The target is small nuclear ribonucleoprotein E, from Protostomia.

Target sequence: MAYQGANQKVQKVMVQPINLIFRYLQNRTRVSVWLYENVNTRIEGHIVGFDEYMNLVLADAAEVHVKRGTTKNVGTIMLKGDNITLIQSKEVPVAVPAATASSS

Starting minibinder: GPPPKLLIILEKDGNGVIFRVPLEGISNEKFRLDVSQFVDVIKDKFTKEQLKAIRDKLLEQAKGYPDLQKIIEEVFAKVLN

The two are predicted to dock like this:
Amino acid sequence: MAYQGANQKVQKVMVQPINLIFRYLQNRTRVSVWLYENVNTRIEGHIVGFDEYMNLVLADAAEVHVKRGTTKNVGTIMLKGDNITLIQSKEVPVAVPAATASSS
Amino acid sequence: GPPPKLLIILEKDGNGVIFRVPLEGISNEKFRLDVSQFVDVIKDKFTKEQLKAIRDKLLEQAKGYPDLQKIIEEVFAKVLN
């Protein structure tokens, strides 16, 4: 069979949460975290710790007020997983030369 | 056991999104807001075939919660049609 990639591409976009979060930690990827209880504030920072409940420790963290666009540095904080609605990577080119593109 | 939740993790071209929302204790209005915001983040990052697969996975996770399943269908229909 010469071509079998289409179904795997669709399935490949859904991954396990621990692997993605661990990748963010290793690459120092800056993330934006949307809060369940407070839709007007997001937390940006680098993940430096996590557990199986998605509790996160963020370093160099900032509170970003969505409507005003204002930023407040908050240092190192912990976010409870139950208060996390969405995590997305910021569009920052990763300067780390590690070959972590495909690990299982 | 742990409370039931909707949880999906997406990765494409090194970019990732984690989306998490409870299935119990959430109002339909709050659930619609959260799913709508999630779809807004991903609608331009994935193909329609991928968006259909994502929708179907969320519907599977929300089995037993027909009001929430209907919301998922309605929100995704706006970007799939």
């Amino acid at each position: 069979m010469a071509y079998q990639g289409a179904n795997q591409k669709v399935q490949k976009v859904m991954v396990q949460p621990i692997n993605l979060i661990f990748r963010y930690l290793q690459n120092r990827t800056r993330v934006s975290v949307w809060l369940y209880e407070n839709v007007n504030t997001r937390i940006e920072g680098h993940i430096v710790g996590f557990d199986e409940y998605m509790n996160l420790v963020l370093a160099d963290a900032a509170e970003v007020h969505v409507k005003r666009g204002t930023t407040k540095n908050v240092g190192t904080i912990m976010l409870k997983g139950d208060n996390i609605t969405l995590i997305q990577s910021k569009e920052v080119p990763v300067a780390v030369p590690a070959a972590t593109a495909s690990s299982s | 056991g742990p409370p039931p939740k909707l949880l999906i993790i997406l990765e494409k071209d090194g970019n990732g999104v984690i989306f998490r929302v409870p299935l119990e204790g959430i109002s339909n209005e709050k659930f619609r807001l959260d799913v709508s915001q999630f779809v807004d983040v991903i609608k331009d990052k994935f193909t329609k075939e991928q968006l259909k697969a994502i929708r179907d996975k969320l519907l599977e996770q929300a089995k037993g919660y027909p009001d929430l399943q209907k919301i998922i269908e309605e929100v995704f229909a706006k970007v799939l049609n």

Nothing here was measured in an experiment: both the structures and the effects on binding are computational predictions.

The first mutant puts Q50W into the starting design, which serves as the template until something outranks it. Binder Q50, in helix 2, rests against target V10. What the swap does to predicted binding is weaken it. No reliable pose emerges, so it is only a guess that tryptophan is too bulky here.

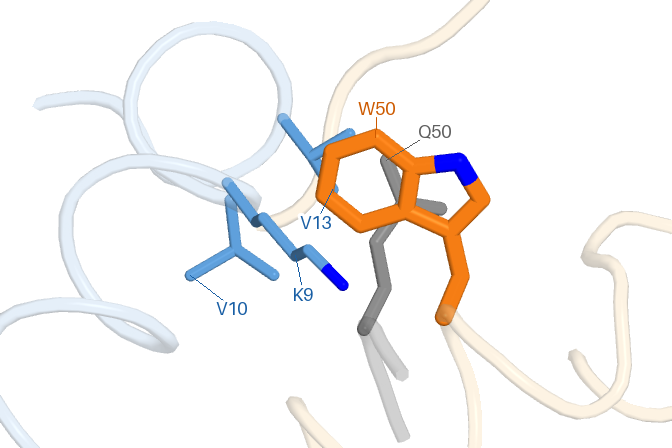
Q50W beside target K9, V10 and V13, with the old side chain gray, the new one orange and target residues blue. Throughout, dashed lines are the polar contacts of just the one model drawn; a bond that most other predictions lack is treated as absent in the text.

I8Y replaces a strand 1 isoleucine that leans on target M14. In this mutant, predicted recognition of the target is poorer than in the template. Its contacts are uncertain, but a compact, strand-friendly isoleucine plausibly suits the methionine better than a large ring with a polar tip.

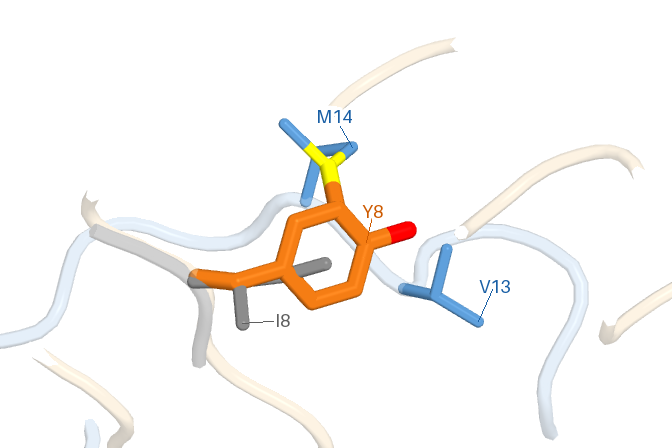
I8Y near target V13 and M14.

L10I+F46L+Q50L changes three sites. Binder L10 in strand 1 grazes target V13, M14 and L20, loop residue F46 sits against target V13, and Q50 meets target V10. Engineered into the template, the trio is predicted to loosen binding. The mutant cannot be placed with confidence, and no single swap can be blamed.

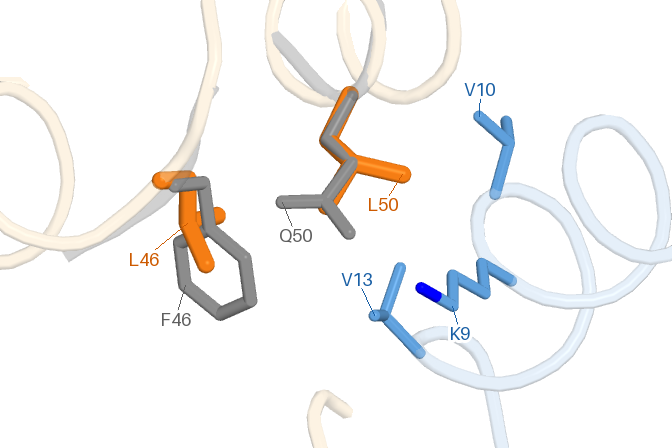
Q50L and F46L laid onto the template's pose, with target K9, V10 and V13.

E49R reverses the charge of a helix 2 residue that only brushes target V10. With it in place, the binder is expected to bind about as before. The arginine finds no lasting partner, suggesting that charge matters little at this fringe position. The template stays unchanged.

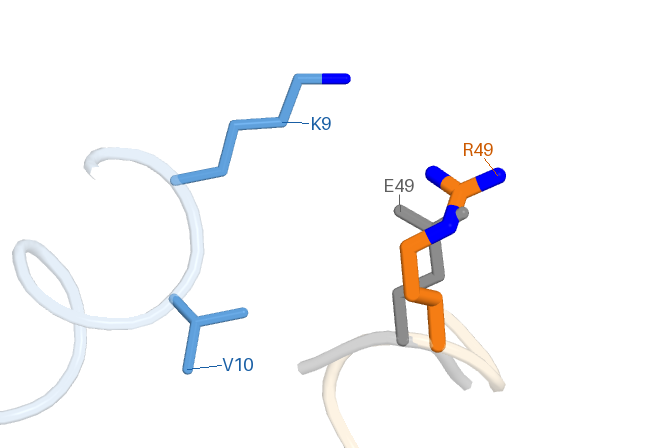
E49R near target K9 and V10.

R20F removes a busy strand 2 arginine. It touches target M54, forms a salt bridge with target D82, hydrogen-bonds to the backbone of target G81 and pairs its own backbone with target T85. The swap weakens predicted binding and leaves no dependable pose. A phenyl ring cannot replace the arginine's polar bonds, which is the likely cost.

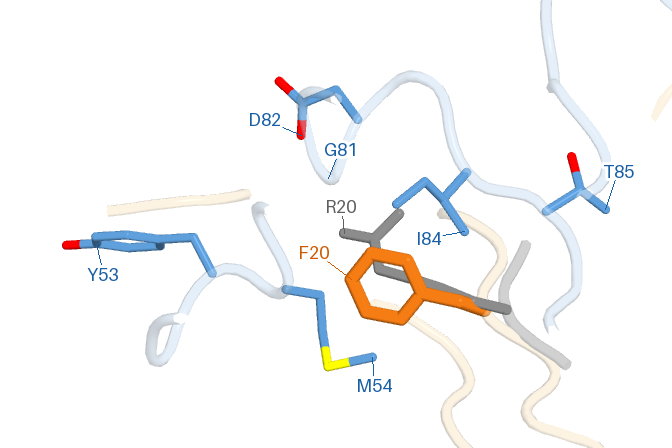
R20F among target M54, G81, D82 and T85.

G16I+K30V+E49F introduces three hydrophobic side chains. Binder G16 in strand 2 bonds through its backbone to target Y24 and S89, K30 in helix 1 lies against target Y36 and bonds to its backbone, and E49 skims target V10. Predicted recognition is far poorer than in the template, and the pose is unresolved. Crowding at position 16 or loss of the lysine's hydrogen bond could contribute.

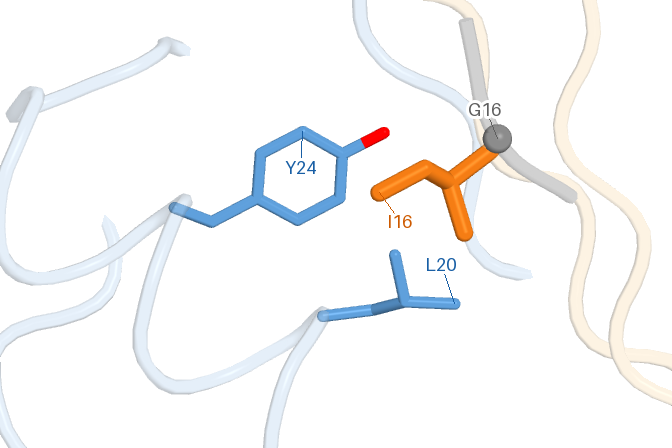
G16I beside target L20 and Y24.

D34L replaces a helix 1 aspartate that sits against target T85. Engineered into the template, it greatly tightens predicted binding, and this mutant becomes the new template. Leucine keeps target T85 and adds target Y36, while binder F19 eases away from the threonine. Burying a carboxylate means stripping away its water, so a nonpolar side chain probably suits this patch much better.

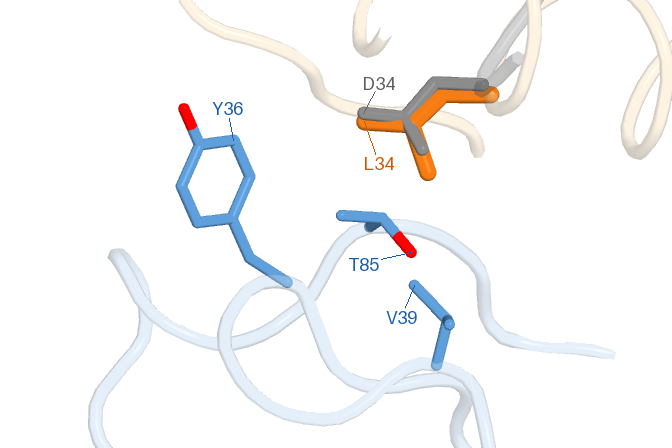
D34L with target Y36, V39 and T85.

L7G+R20L+K57Q alters L7 in strand 1, which grazes target P17 and M54, along with the well-connected R20 and helix 2's K57, which touches target M14. Once these swaps are made, the binder is predicted to bind more loosely. G7 makes no stable contact, and Q57 shifts to target V13. Binder L20 keeps target M54 and T85 but loses the bonds to target G81 and D82. Strand 1 also loses its backbone bonds to target V13 and V15. Any of these losses might matter.

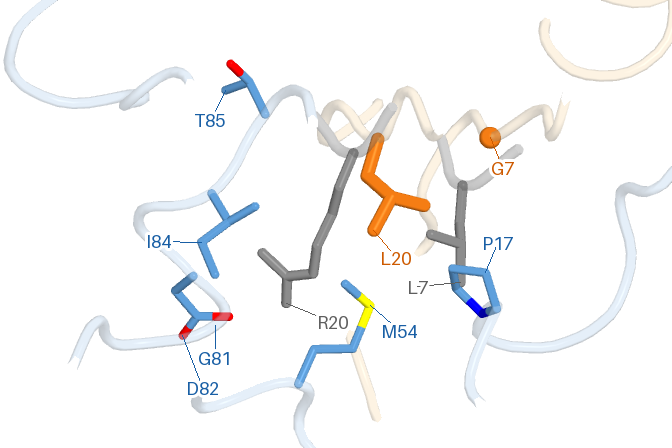
R20L and L7G with target P17, M54, G81, D82 and T85.

G16D+R20Q+K45M changes the glycine bonded to target Y24 and S89, the arginine bridging to target D82, and a helix 1 lysine that just reaches target Q88. What the combination does to predicted binding is strengthen it, and all three swaps join the template.

Binder D16 nestles against target L20 and Y24 and hydrogen-bonds to the tyrosine. Q20 gives up the salt bridge but bonds to the backbones of target G81 and I84, while M45 has no regular partner. The new contacts may outweigh strand 1's loss of its backbone bonds to target V13 and V15, though no swap can be credited alone.

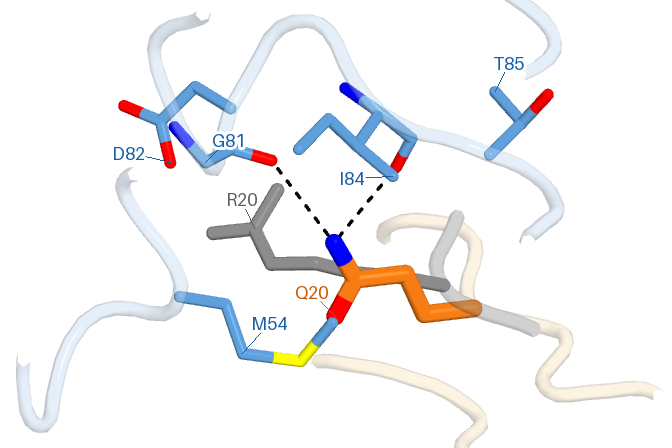
R20Q among target M54, G81, D82, I84 and T85.

L34W enlarges the leucine lying on target Y36 and T85. In this mutant, computed recognition is far poorer than in the template. Tryptophan keeps both partners and also reaches target W34, L35 and V39, but binder K30 loses its bond to the backbone of target Y36. The ring may wedge helix 1 out of position: touching more residues need not mean fitting better.

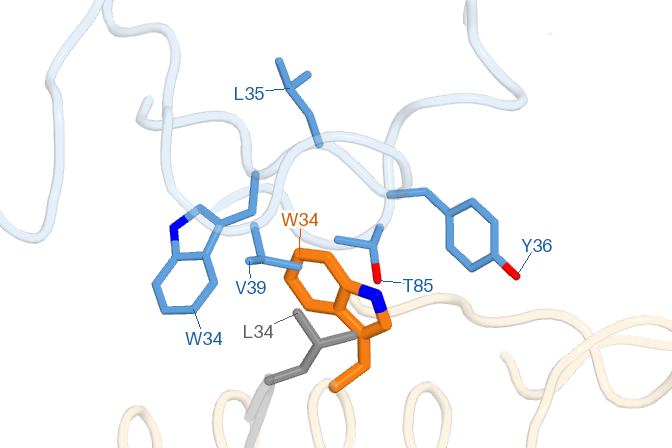
L34W with target W34, L35, Y36, V39 and T85.

I9A trims a strand 1 isoleucine that, in the current template, touches target Q16 and P17. The swap tightens predicted binding and is carried forward. Alanine rests on target V15 and P17, and backbone bonds return between binder A9 and target V15 and between binder E11 and target V13. Binder L10 also settles onto target M14. A small side chain probably lets the chains lie closer here, although the backbones of binder G14 and D16 let go of target S89.

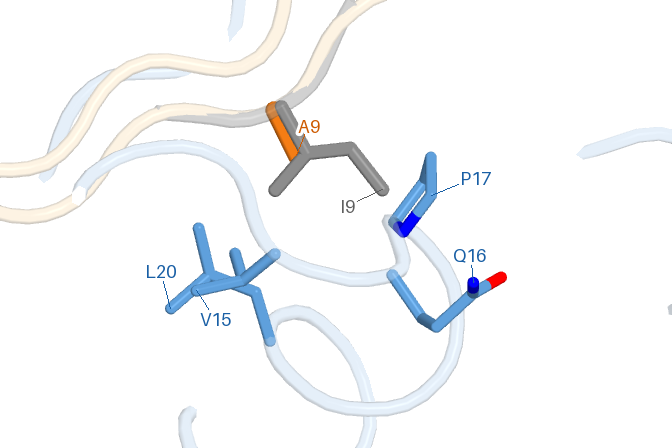
I9A near target V15, Q16, P17 and L20, with the earlier binder laid onto the mutant's pose.

L6V+N15R+F38H involves two strand residues with no consistent target contact, plus F38 in helix 1, which lightly touches target L86. With these swaps in place, the binder is expected to bind far more loosely, and no trustworthy pose is found. The old contacts do not explain so large a drop, so perhaps the binder's own fold suffers.

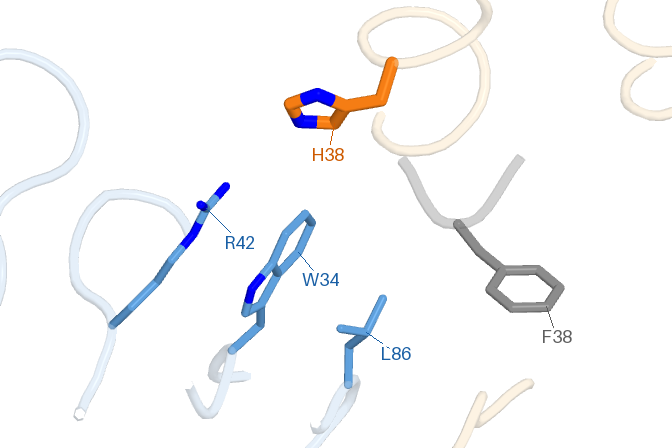
F38H laid onto the template's pose, with target W34, R42 and L86.

A9L+F19L+Q37Y replaces the alanine paired with target V15, a strand 2 phenylalanine brushing target T85 and L86, and a helix 1 glutamine resting on target W34. Together they weaken predicted binding sharply. L19 remains marginal, and Y37 adds target V39. L9 touches target V15 and L20, but strand 1's backbone bonds to target V13 and V15 disappear. Bulk at position 9 is a reasonable suspect, though this mutant does not isolate it.

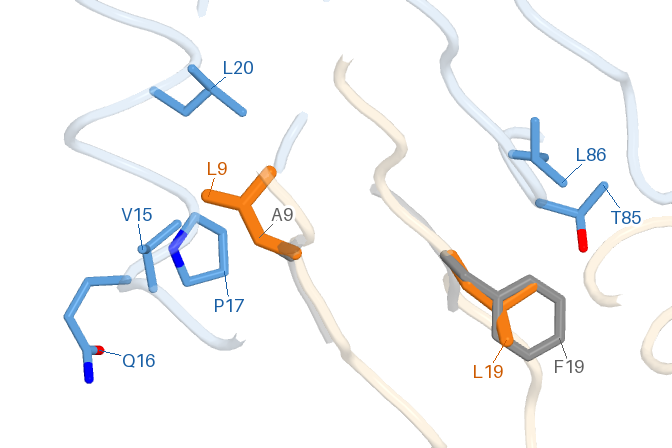
A9L and F19L with target V15, P17, L20, T85 and L86.

A9M changes only that alanine, tucked against target V15 and P17. Modelled recognition is far poorer than in the template. Methionine reaches target L20 but gives up both original partners, including the backbone bond, and binder E11 and K12 lose packing against target V15 and V13, respectively. This supports the idea that a long side chain disturbs the strand's close fit.

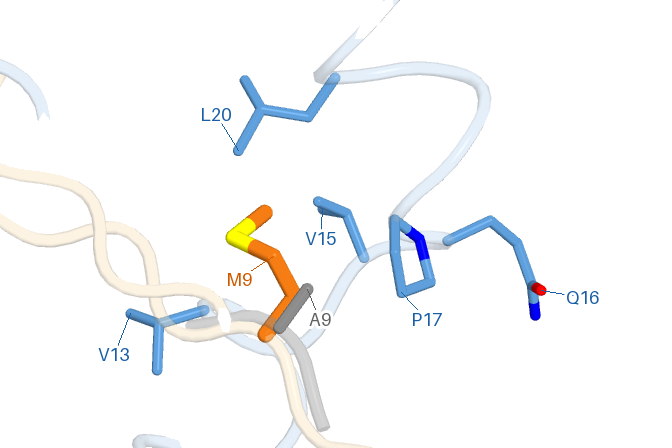
A9M beside target V13, V15, P17 and L20.

A9K+E11A+F46Y swaps the same alanine, the loop phenylalanine on target V13, and binder E11, which pairs with target V13, touches target V15 and forms a salt bridge with target R23. Built into the template, the set greatly loosens predicted binding. Both strand 1 backbone bonds survive, and Y46 still meets target V13. However, binder K9 shifts its packing to target Q16, and A11 loses the salt bridge and the contact with target V15. Backbone pairing alone appears insufficient.

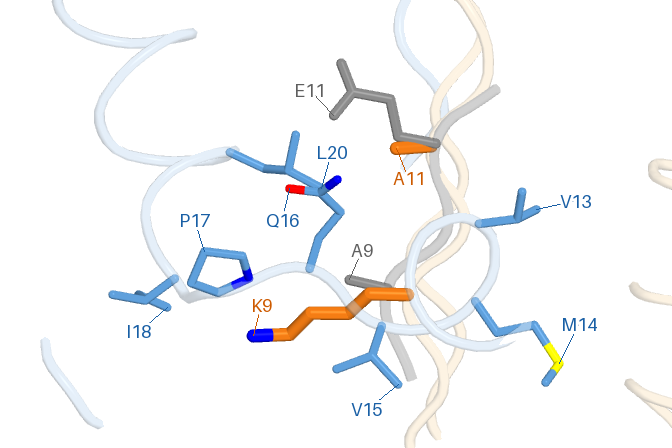
A9K and E11A along target V13, V15, Q16 and P17.

D16W replaces the aspartate that lies against target L20 and Y24 and hydrogen-bonds to target Y24 and S89. Once it is made, the binder is predicted to hold the target more loosely. Tryptophan spreads onto target V31, I87 and S89 and restores backbone bonding to that serine, but the aspartate's side-chain hydrogen bonds are gone. Those seem to be worth more than the added surface.

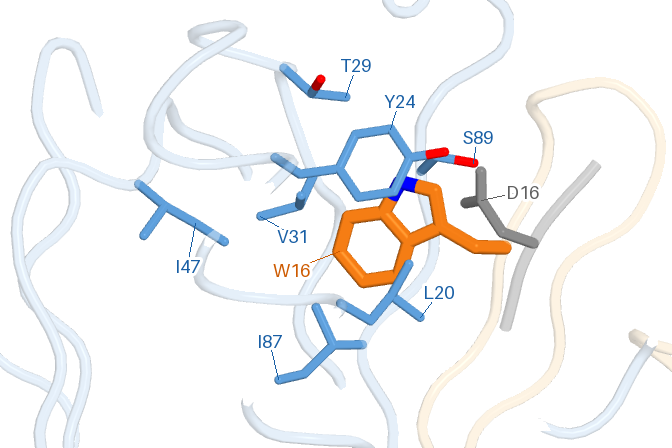
D16W among target L20, Y24, V31, I87 and S89.

P22I exchanges a strand 2 proline that leans on target Y36. What it does to predicted binding is leave it about as is, so the template keeps proline. Isoleucine touches target D82 instead, apparently a roughly even trade.

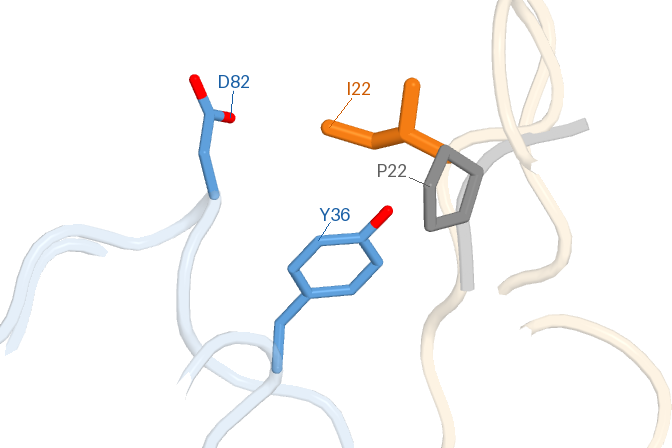
P22I with target Y36 and D82.

D16E lengthens the acidic side chain beside target L20, Y24 and S89 by one carbon. In this mutant, predicted recognition is about equal to that of the template, which keeps aspartate. Glutamate retains the packing and the hydrogen bond to target Y24, and a new salt bridge with target R23 may offset the lost bonds to target S89.

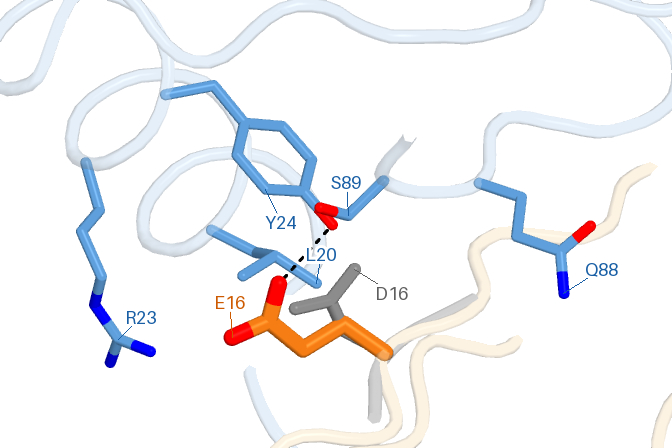
D16E near target L20, R23, Y24 and S89.

The top-ranked design of the series carries I9A+G16D+R20Q+D34L+K45M. It has a confidently modelled interface and is predicted to bind far better than the start.

Its sequence: GPPPKLLIALEKDGNDVIFQVPLEGISNEKFRLLVSQFVDVIKDMFTKEQLKAIRDKLLEQAKGYPDLQKIIEEVFAKVLN

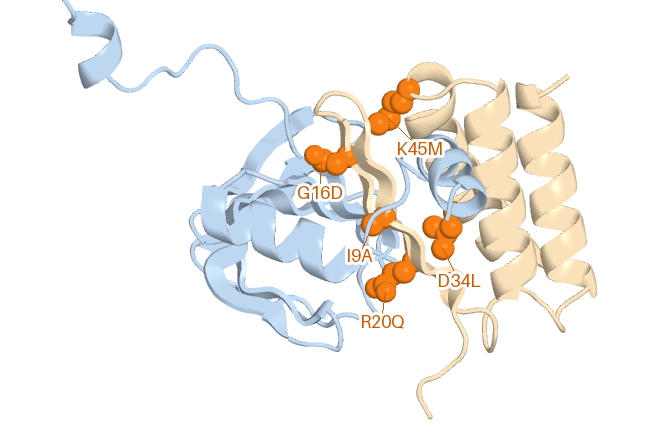
The whole final complex, with the target pale blue, the binder pale orange and side chains that differ from the start as orange spheres.

Against this target, the predictions favor a binder that pairs its strands with the target's backbone and supports them with well-sized side chains. Strand 1 runs along target V13 to P17 and does best with a small alanine at position 9. The top design also keeps I8 and an E11 that can reach target R23. On strand 2, binder I18, never varied here, covers target L20, I21 and I87. The predictions favor polar residues on either side of it: aspartate or glutamate at 16 to bond with target Y24, and a hydrogen-bond donor such as glutamine at 20 for the backbone of target G81 and I84.

On helix 1, the clearest predicted gain comes from a medium-sized hydrophobic residue, leucine, at position 34 against target Y36 and T85, with binder K30 bonding alongside. Positions 22 and 49 show some tolerance. The changes to avoid are long side chains at 9, aspartate at 34, purely hydrophobic replacements at 20, and large aromatic rings at 8, 16, 34 or 50, even where they touch more of the target.